# Reading the interface between a minibinder and a DUF2000 protein

The surface covered by this binder belongs to a DUF2000 domain-containing protein from Actinomycetes. It brings together the target's N-terminal loop, a patch of strand and loop residues, and a helix near the C-terminus with the tail that follows it. The binder, a helical miniprotein of 75 residues, starts out meeting this surface with its first two helices.

Target sequence: MTARFDTKIAILLRDDLESWQRLNVTAFLSSAVAGAEPALIGEPYADADGTEYLAMFRQPVLVFTGNADLLTTAHGRALSRGLKLAVFTEELFGTGNDEDNRAAVRAVPAEKLNLVGIALHGPKNAVDKVLKGASLHP

Starting binder sequence: MSKEERKKVELDKLFQEIKKKYGEVSEMAIQQAMDLAEYAVAQGVSADETLEQVKGRPPKFREVVREFIERIKKI

All structures and changes in binding described here are computed, not measured. Each step is compared with the parent sequence, meaning the best design up to that point, and every substitution is in the binder.

## Contacts with the target's N-terminal loop

Would you rate Gln16Thr as positive, negative or null for affinity? Null, according to the prediction. In helix 1, Gln16 rests against target Met1 and hydrogen-bonds to the backbone of target Thr2. The shorter threonine makes no lasting contact, which suggests that those interactions add little. Gln16 stays.

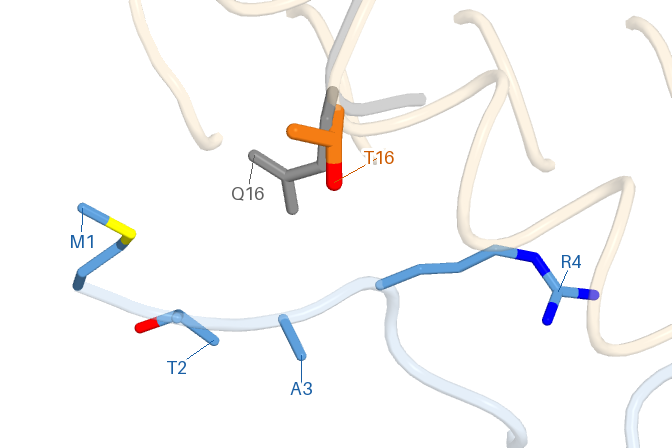
Gln16Thr beside target Met1, Thr2 and Arg4, with the old side chain in gray, the new one in orange and target residues in blue. Throughout, dashed lines are the polar contacts of just the one model drawn; the text follows the consensus of the predictions, so the two can differ.

What happens to binding in the Glu38Asp variant? It is predicted to go down. Glu38, in helix 2, forms salt bridges with target Arg4 and Lys124, whereas the variant cannot be placed reliably on the target. Aspartate has the same charge but is one methylene shorter, so reach may matter here. Glu38 is kept.

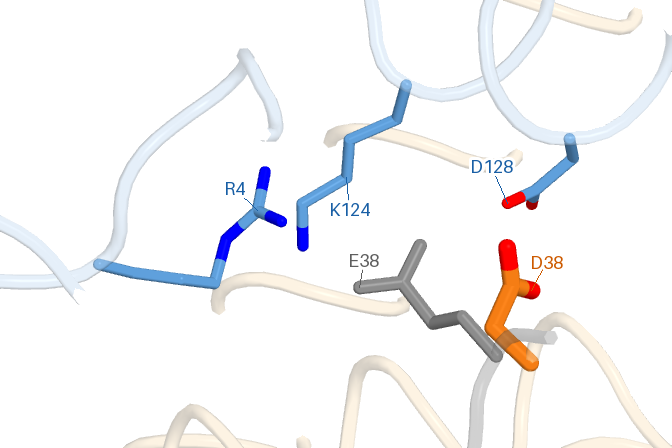
Glu38Asp with target Arg4, Lys124 and Asp128.

## Along the target's C-terminal helix and tail

Does the Tyr39Val variant bind the target more tightly than the parent sequence? No; predicted binding is weaker. From helix 2, Tyr39 lies against target Phe64, Asp128 and Leu131 and hydrogen-bonds to the backbone of Leu131 and Ala134. The variant's position is uncertain, but a small valine probably cannot span this site. Tyr39 remains.

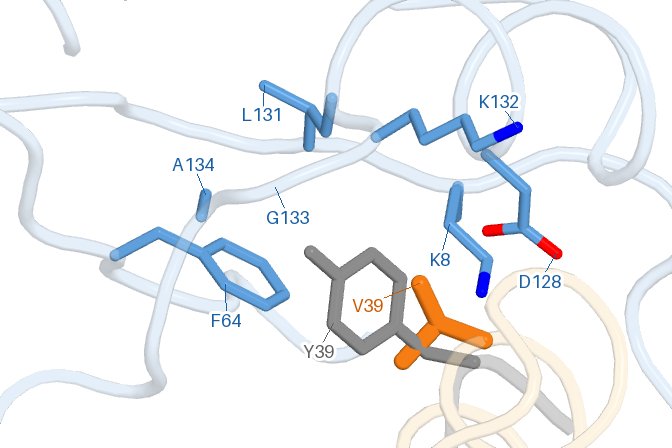
Tyr39Val among target Phe64, Asp128, Leu131 and Ala134.

Is Gln43Asp positive, negative or null for affinity? The prediction is negative. Gln43, further along helix 2, touches target Lys132 and hydrogen-bonds to the backbone of Gly133. No dependable structure emerges with aspartate, whose inability to donate a side-chain hydrogen bond is one possible cause. The substitution is dropped.

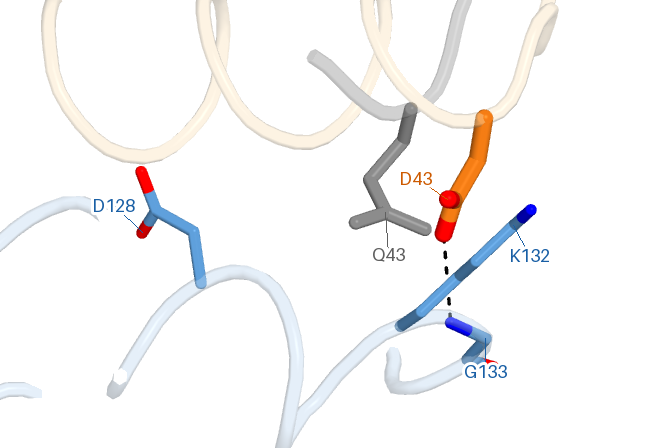
Gln43Asp near target Asp128, Lys132 and Gly133.

How does binding respond to Gln43Asn? It is expected to go up. Asparagine keeps the contact with target Lys132 and bonds to the backbone of Asp128 in place of Gly133, while the backbone of binder Ala42 gains a hydrogen bond to target Lys129. A short, neutral amide seems to suit this spot, where the similarly sized aspartate could be repelled by target Asp128. Asn43 enters the parent sequence.

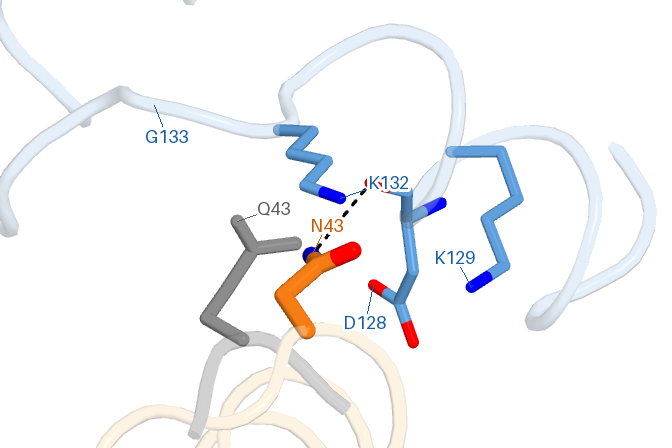
Gln43Asn with target Asp128, Lys129, Lys132 and Gly133.

Does Glu27His/Asn43Trp bind more tightly than this new parent sequence? No, modelled binding weakens. In helix 2, His27 trades glutamate's hydrogen bond to target Thr2 for one to the Ala3 backbone, and touches Thr2 and Phe5. Trp43 keeps asparagine's contacts and also leans on target Asp128 and Lys129. Elsewhere, target Arg4 loses its salt bridge with binder Glu38 and its contact with binder Leu11. These losses may outweigh the gains, but neither substitution can be blamed alone, and neither is kept.

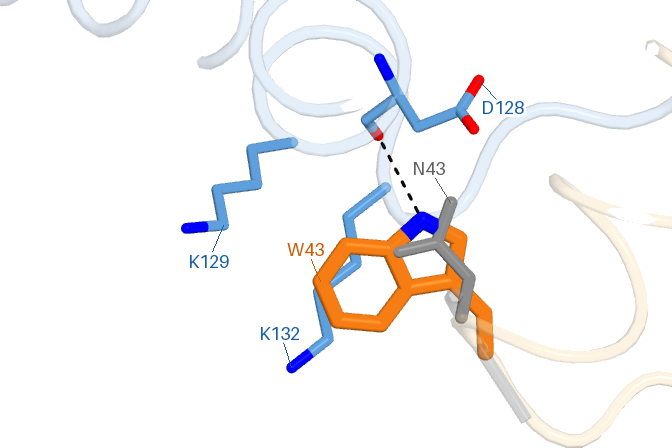
Asn43Trp beside target Asp128, Lys129 and Lys132.

How would you rate Glu38Trp for affinity? Strongly negative, by prediction. A bulky, neutral indole cannot replace glutamate's salt bridges to target Arg4 and Lys124, and the modelling finds no convincing bound arrangement. Lost charge and crowding could both contribute, and Glu38 stays.

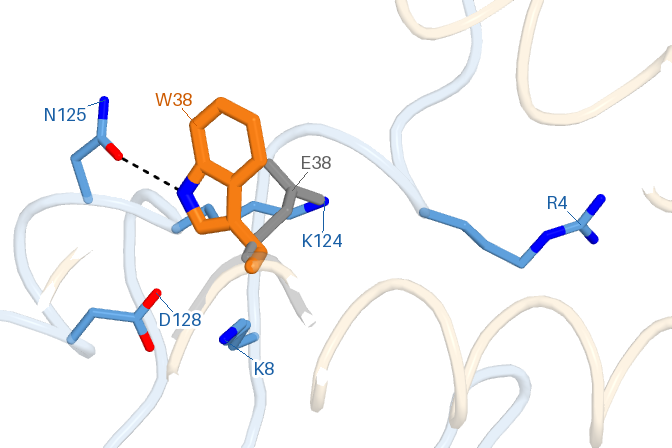
Glu38Trp with target Arg4, Lys8, Lys124 and Asp128.

What happens to binding with Glu38Tyr? It is predicted to fall sharply. The complex is again uncertain, and tyrosine offers no negative charge to target Arg4 or Lys124. Together with the aspartate and tryptophan results, this suggests that the position needs both charge and length. The parent sequence is unchanged.

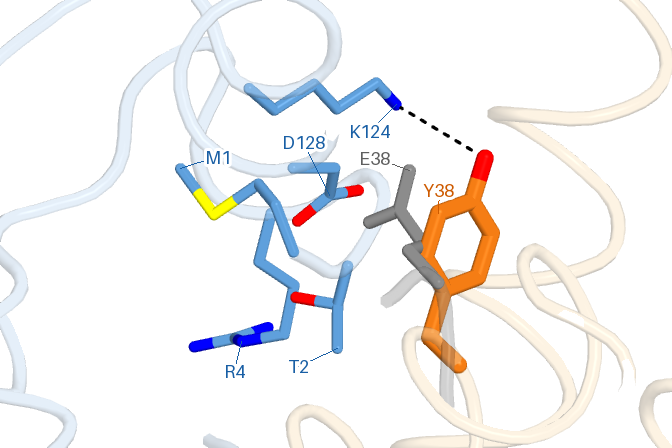
Glu38Tyr near target Arg4, Lys124 and Asp128.

Does Leu36Ile hold the target more tightly than the parent sequence? Yes, predicted binding is tighter. Both side chains sit against target Leu136 from helix 2, so the contacts do not explain the gain. Isoleucine branches closer to the backbone and may simply fit the space better. Ile36 is carried forward.

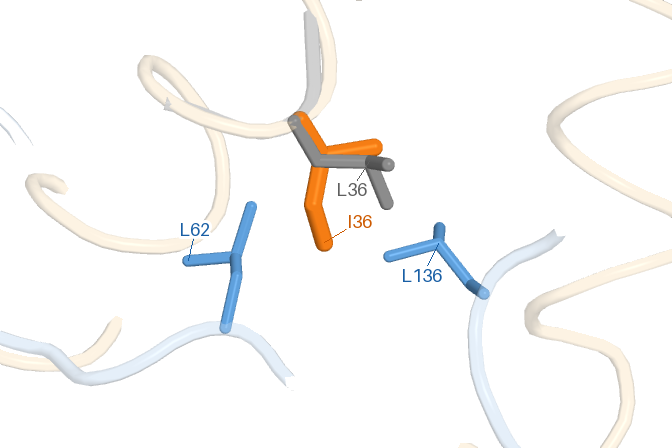
Leu36Ile beside target Leu62 and Leu136.

## Helix 2, from target Thr2 to target Phe64

Is Glu27Ile positive, negative or null for affinity? Negative, as computed. Isoleucine still touches target Thr2 but cannot hydrogen-bond to it as glutamate does. Binder Lys19 and Gln31 also lose hydrogen bonds to the target backbone at Thr2 and Phe5, and binder Met28 parts from target Gln59. A polar side chain may help to hold this loop in place, and Glu27 stays.

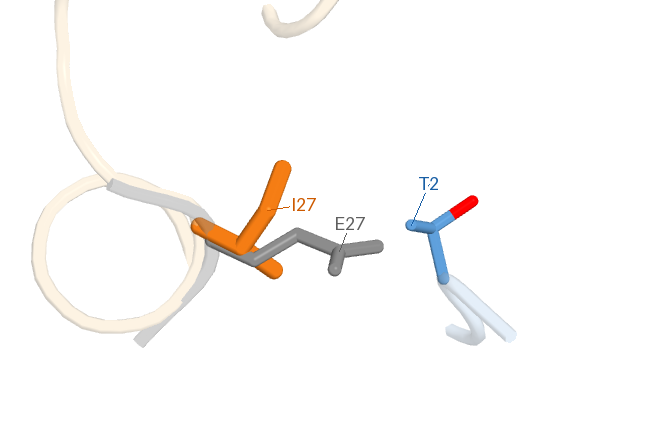
Glu27Ile next to target Thr2.

What does Glu27Asn do to binding? Binding is expected to stay put. Asparagine preserves both the packing and the hydrogen bond with target Thr2, while binder Lys19 exchanges its hydrogen bond to that residue for simple contact. At position 27, hydrogen bonding appears to matter more than charge. With no gain, Glu27 is retained.

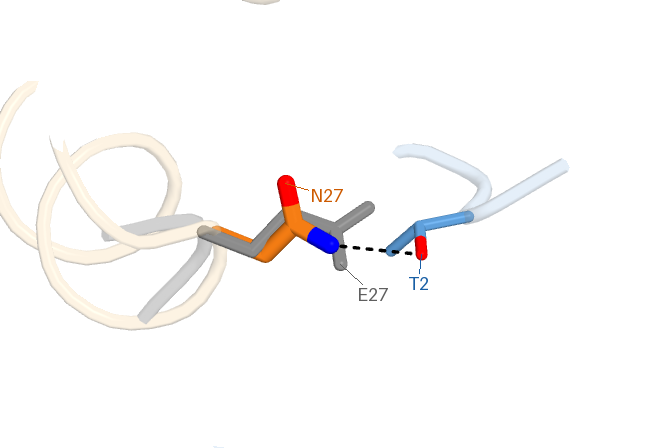
Glu27Asn next to target Thr2.

Is Tyr39Asn a tighter binder than the parent sequence? No, it is predicted to be weaker. Asparagine touches target Phe64 and Asp128 and hydrogen-bonds to the latter. However, it gives up the packing against target Leu131 and the bonds that tyrosine now makes to the backbone of Leu131, Gly133 and Ala134. It is probably too short to reach them, and it is not adopted.

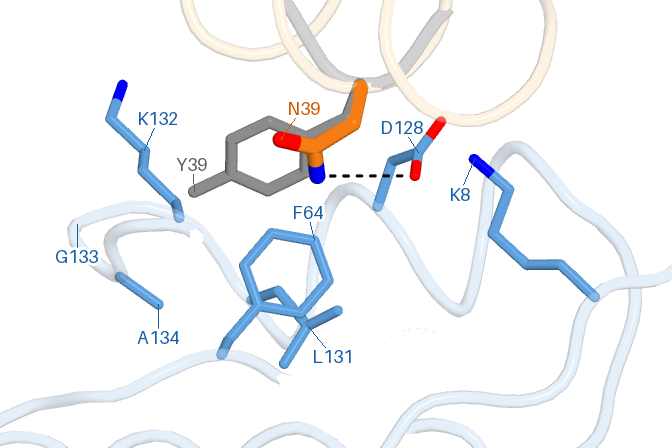
Tyr39Asn among target Phe64, Asp128, Leu131, Gly133 and Ala134.

Would you call Gln31Ala positive, negative or null for affinity? The computed effect is null. Alanine at this helix 2 position still meets target Phe5 and Pro60 but loses glutamine's hydrogen bonds to the Ala3 and Phe5 backbone. Meanwhile, binder Lys8 gains a salt bridge with target Asp6, and binder Ile36 reaches target Leu62. Either these compensate or the lost bonds may be worth little. The parent sequence is unchanged.

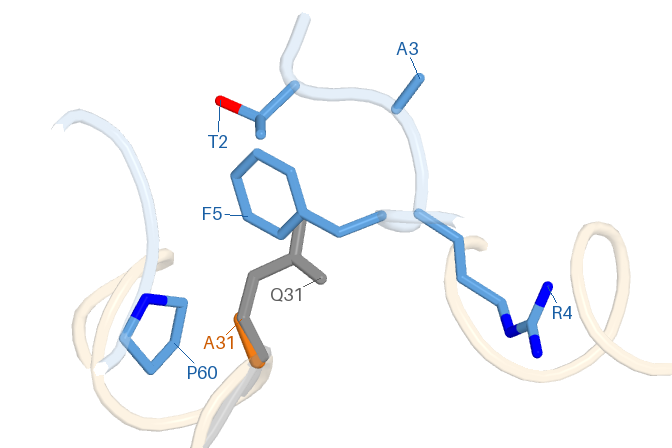
Gln31Ala with target Ala3, Phe5 and Pro60.

What happens to binding in the Met34Asp variant? It is predicted to rise. Methionine, in helix 2, merely rests against target Arg4, whereas aspartate forms salt bridges with both Arg4 and Lys124. Adding an acid beside binder Asp35 and Glu38 plausibly complements this basic patch more fully. Asp34 joins the parent sequence.

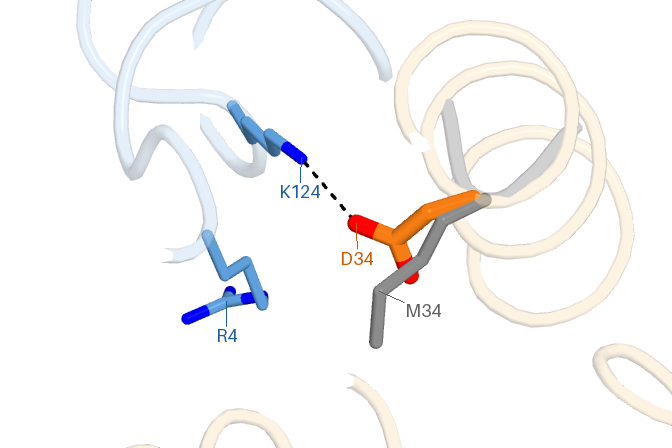
Met34Asp with target Arg4 and Lys124.

With Asp34 in place, does Tyr39Val bind more tightly than the parent sequence? No; modelled binding is again weaker. Valine contacts target Phe64 and Asp128 but misses Leu131 and makes none of tyrosine's hydrogen bonds, which supports the need for a large side chain. Binder Lys8 also comes near the like-charged target Arg4. Tyr39 stays.

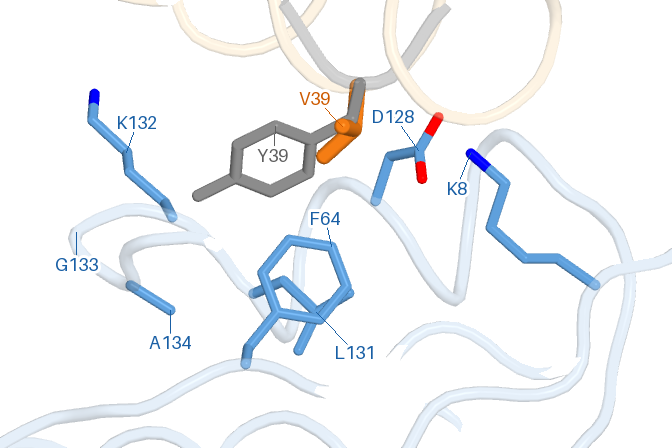
Tyr39Val with target Phe64, Asp128, Leu131 and Ala134.

Is Tyr39Trp positive, negative or null for affinity? Null, the prediction says. Tryptophan keeps contact with target Phe64 and Asp128, along with the hydrogen bonds to Asp128 and the Leu131 backbone. It lies against target Leu136 instead of Leu131 and drops the bonds to Gly133 and Ala134. Another large aromatic donor seems an even trade, so Tyr39 is retained.

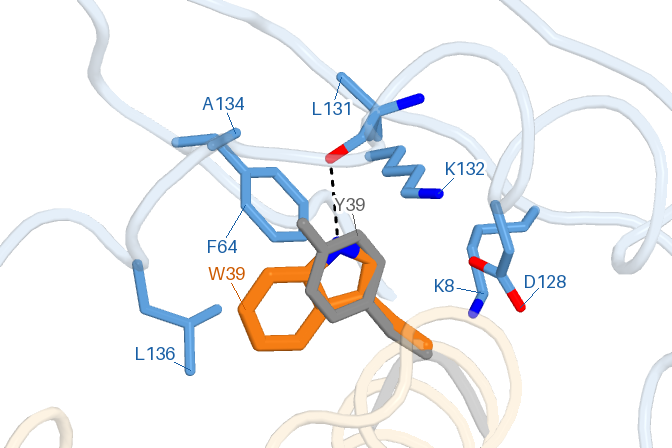
Tyr39Trp among target Phe64, Asp128, Leu131 and Leu136.

How does binding change with Gln31Trp/Gln32Glu? It is expected to increase. Trp31 covers target Thr2 as well as Phe5 and Pro60, keeping the hydrogen bond to the Ala3 backbone but not the one to Phe5. Glu32 touches target Pro60 just as glutamine does. Binder Phe15 and Ile36 gain contacts with target Thr2 and Leu62, respectively. Broader packing may explain the improvement, although neither substitution is tested alone. Both are carried forward.

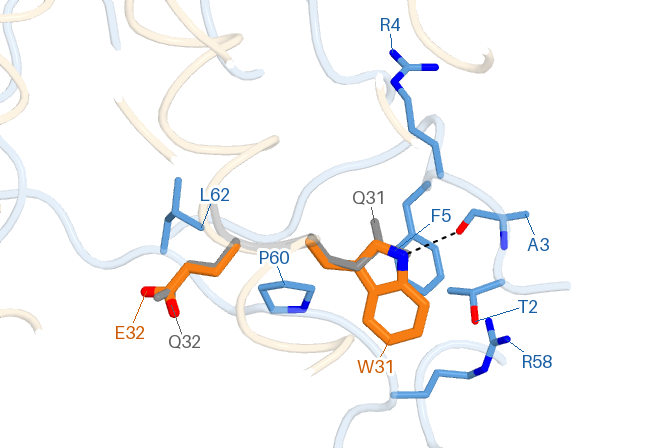
Gln31Trp/Gln32Glu with target Thr2, Ala3, Phe5, Arg58 and Pro60.

On this updated parent sequence, does Tyr39Trp tighten binding? No, predicted binding is essentially unchanged. The indole lies against target Phe64, Asp128, Ala134 and Leu136 and bonds to the Leu131 backbone, but again lacks tyrosine's bonds to Gly133 and Ala134. The different packing may offset that loss. Tyr39 remains.

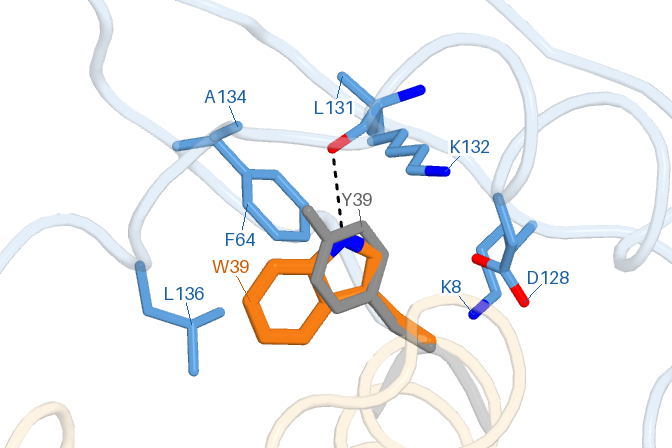
Tyr39Trp with target Phe64, Asp128, Leu131, Ala134 and Leu136.

How would you rate Glu27Asn for affinity now that Trp31 is nearby? Null once more, by prediction. Asparagine reproduces glutamate's packing and hydrogen bond with target Thr2, and binder Ile36 loses touch with target Leu62 at no evident cost. Glu27 is kept.

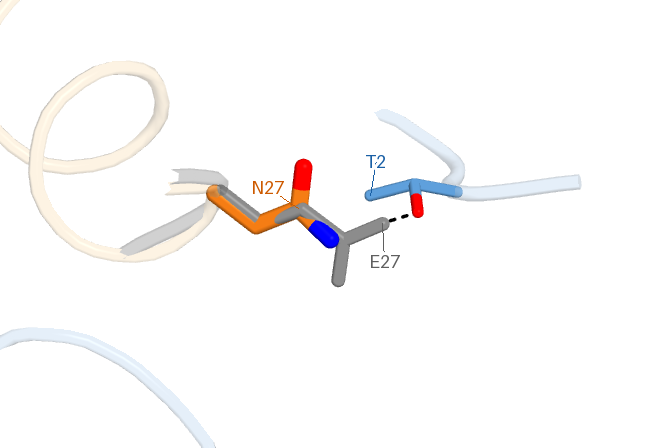
Glu27Asn beside target Thr2.

## The interface as a whole

The best design carries Gln31Trp/Gln32Glu/Met34Asp/Leu36Ile/Gln43Asn. It is predicted to bind far better than the starting sequence, and its interface is modelled with confidence.

Final binder sequence: MSKEERKKVELDKLFQEIKKKYGEVSEMAIWEADDIAEYAVANGVSADETLEQVKGRPPKFREVVREFIERIKKI

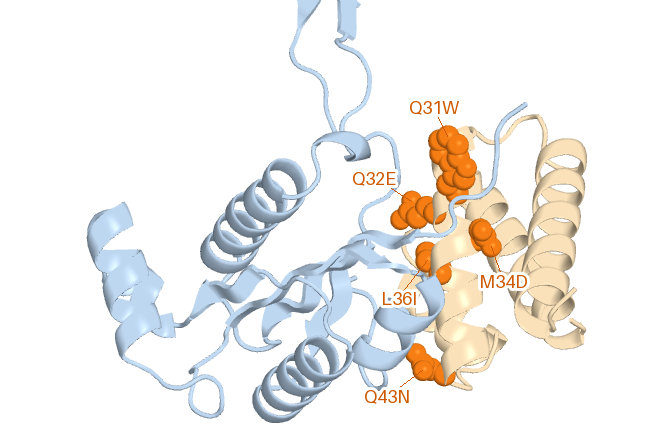
The final complex, with the target in pale blue, the binder in pale orange and side chains that differ from the start as orange spheres.

The predictions favor a binder whose second helix presents acids to target Arg4 and Lys124: aspartate at position 34 and the longer glutamate at 38. Binder Asp12 and Asp35 add salt bridges to the same patch, though neither is varied here. Position 39 calls for a large aromatic that can donate a hydrogen bond, either tyrosine or tryptophan, to cover target Phe64 and reach the backbone of Leu131.

Around these anchors, the predictions prefer asparagine at 43, isoleucine over leucine at 36, and Trp31 paired with Glu32 over target Pro60. Position 27 does best with a hydrogen-bond partner for target Thr2, charged or neutral, while position 16 tolerates the loss of its contacts.

The changes to avoid, on predicted affinity, are a shortened acid or an aromatic at 38, a small side chain at 39, aspartate at 43, isoleucine at 27, and the combination of His27 with Trp43.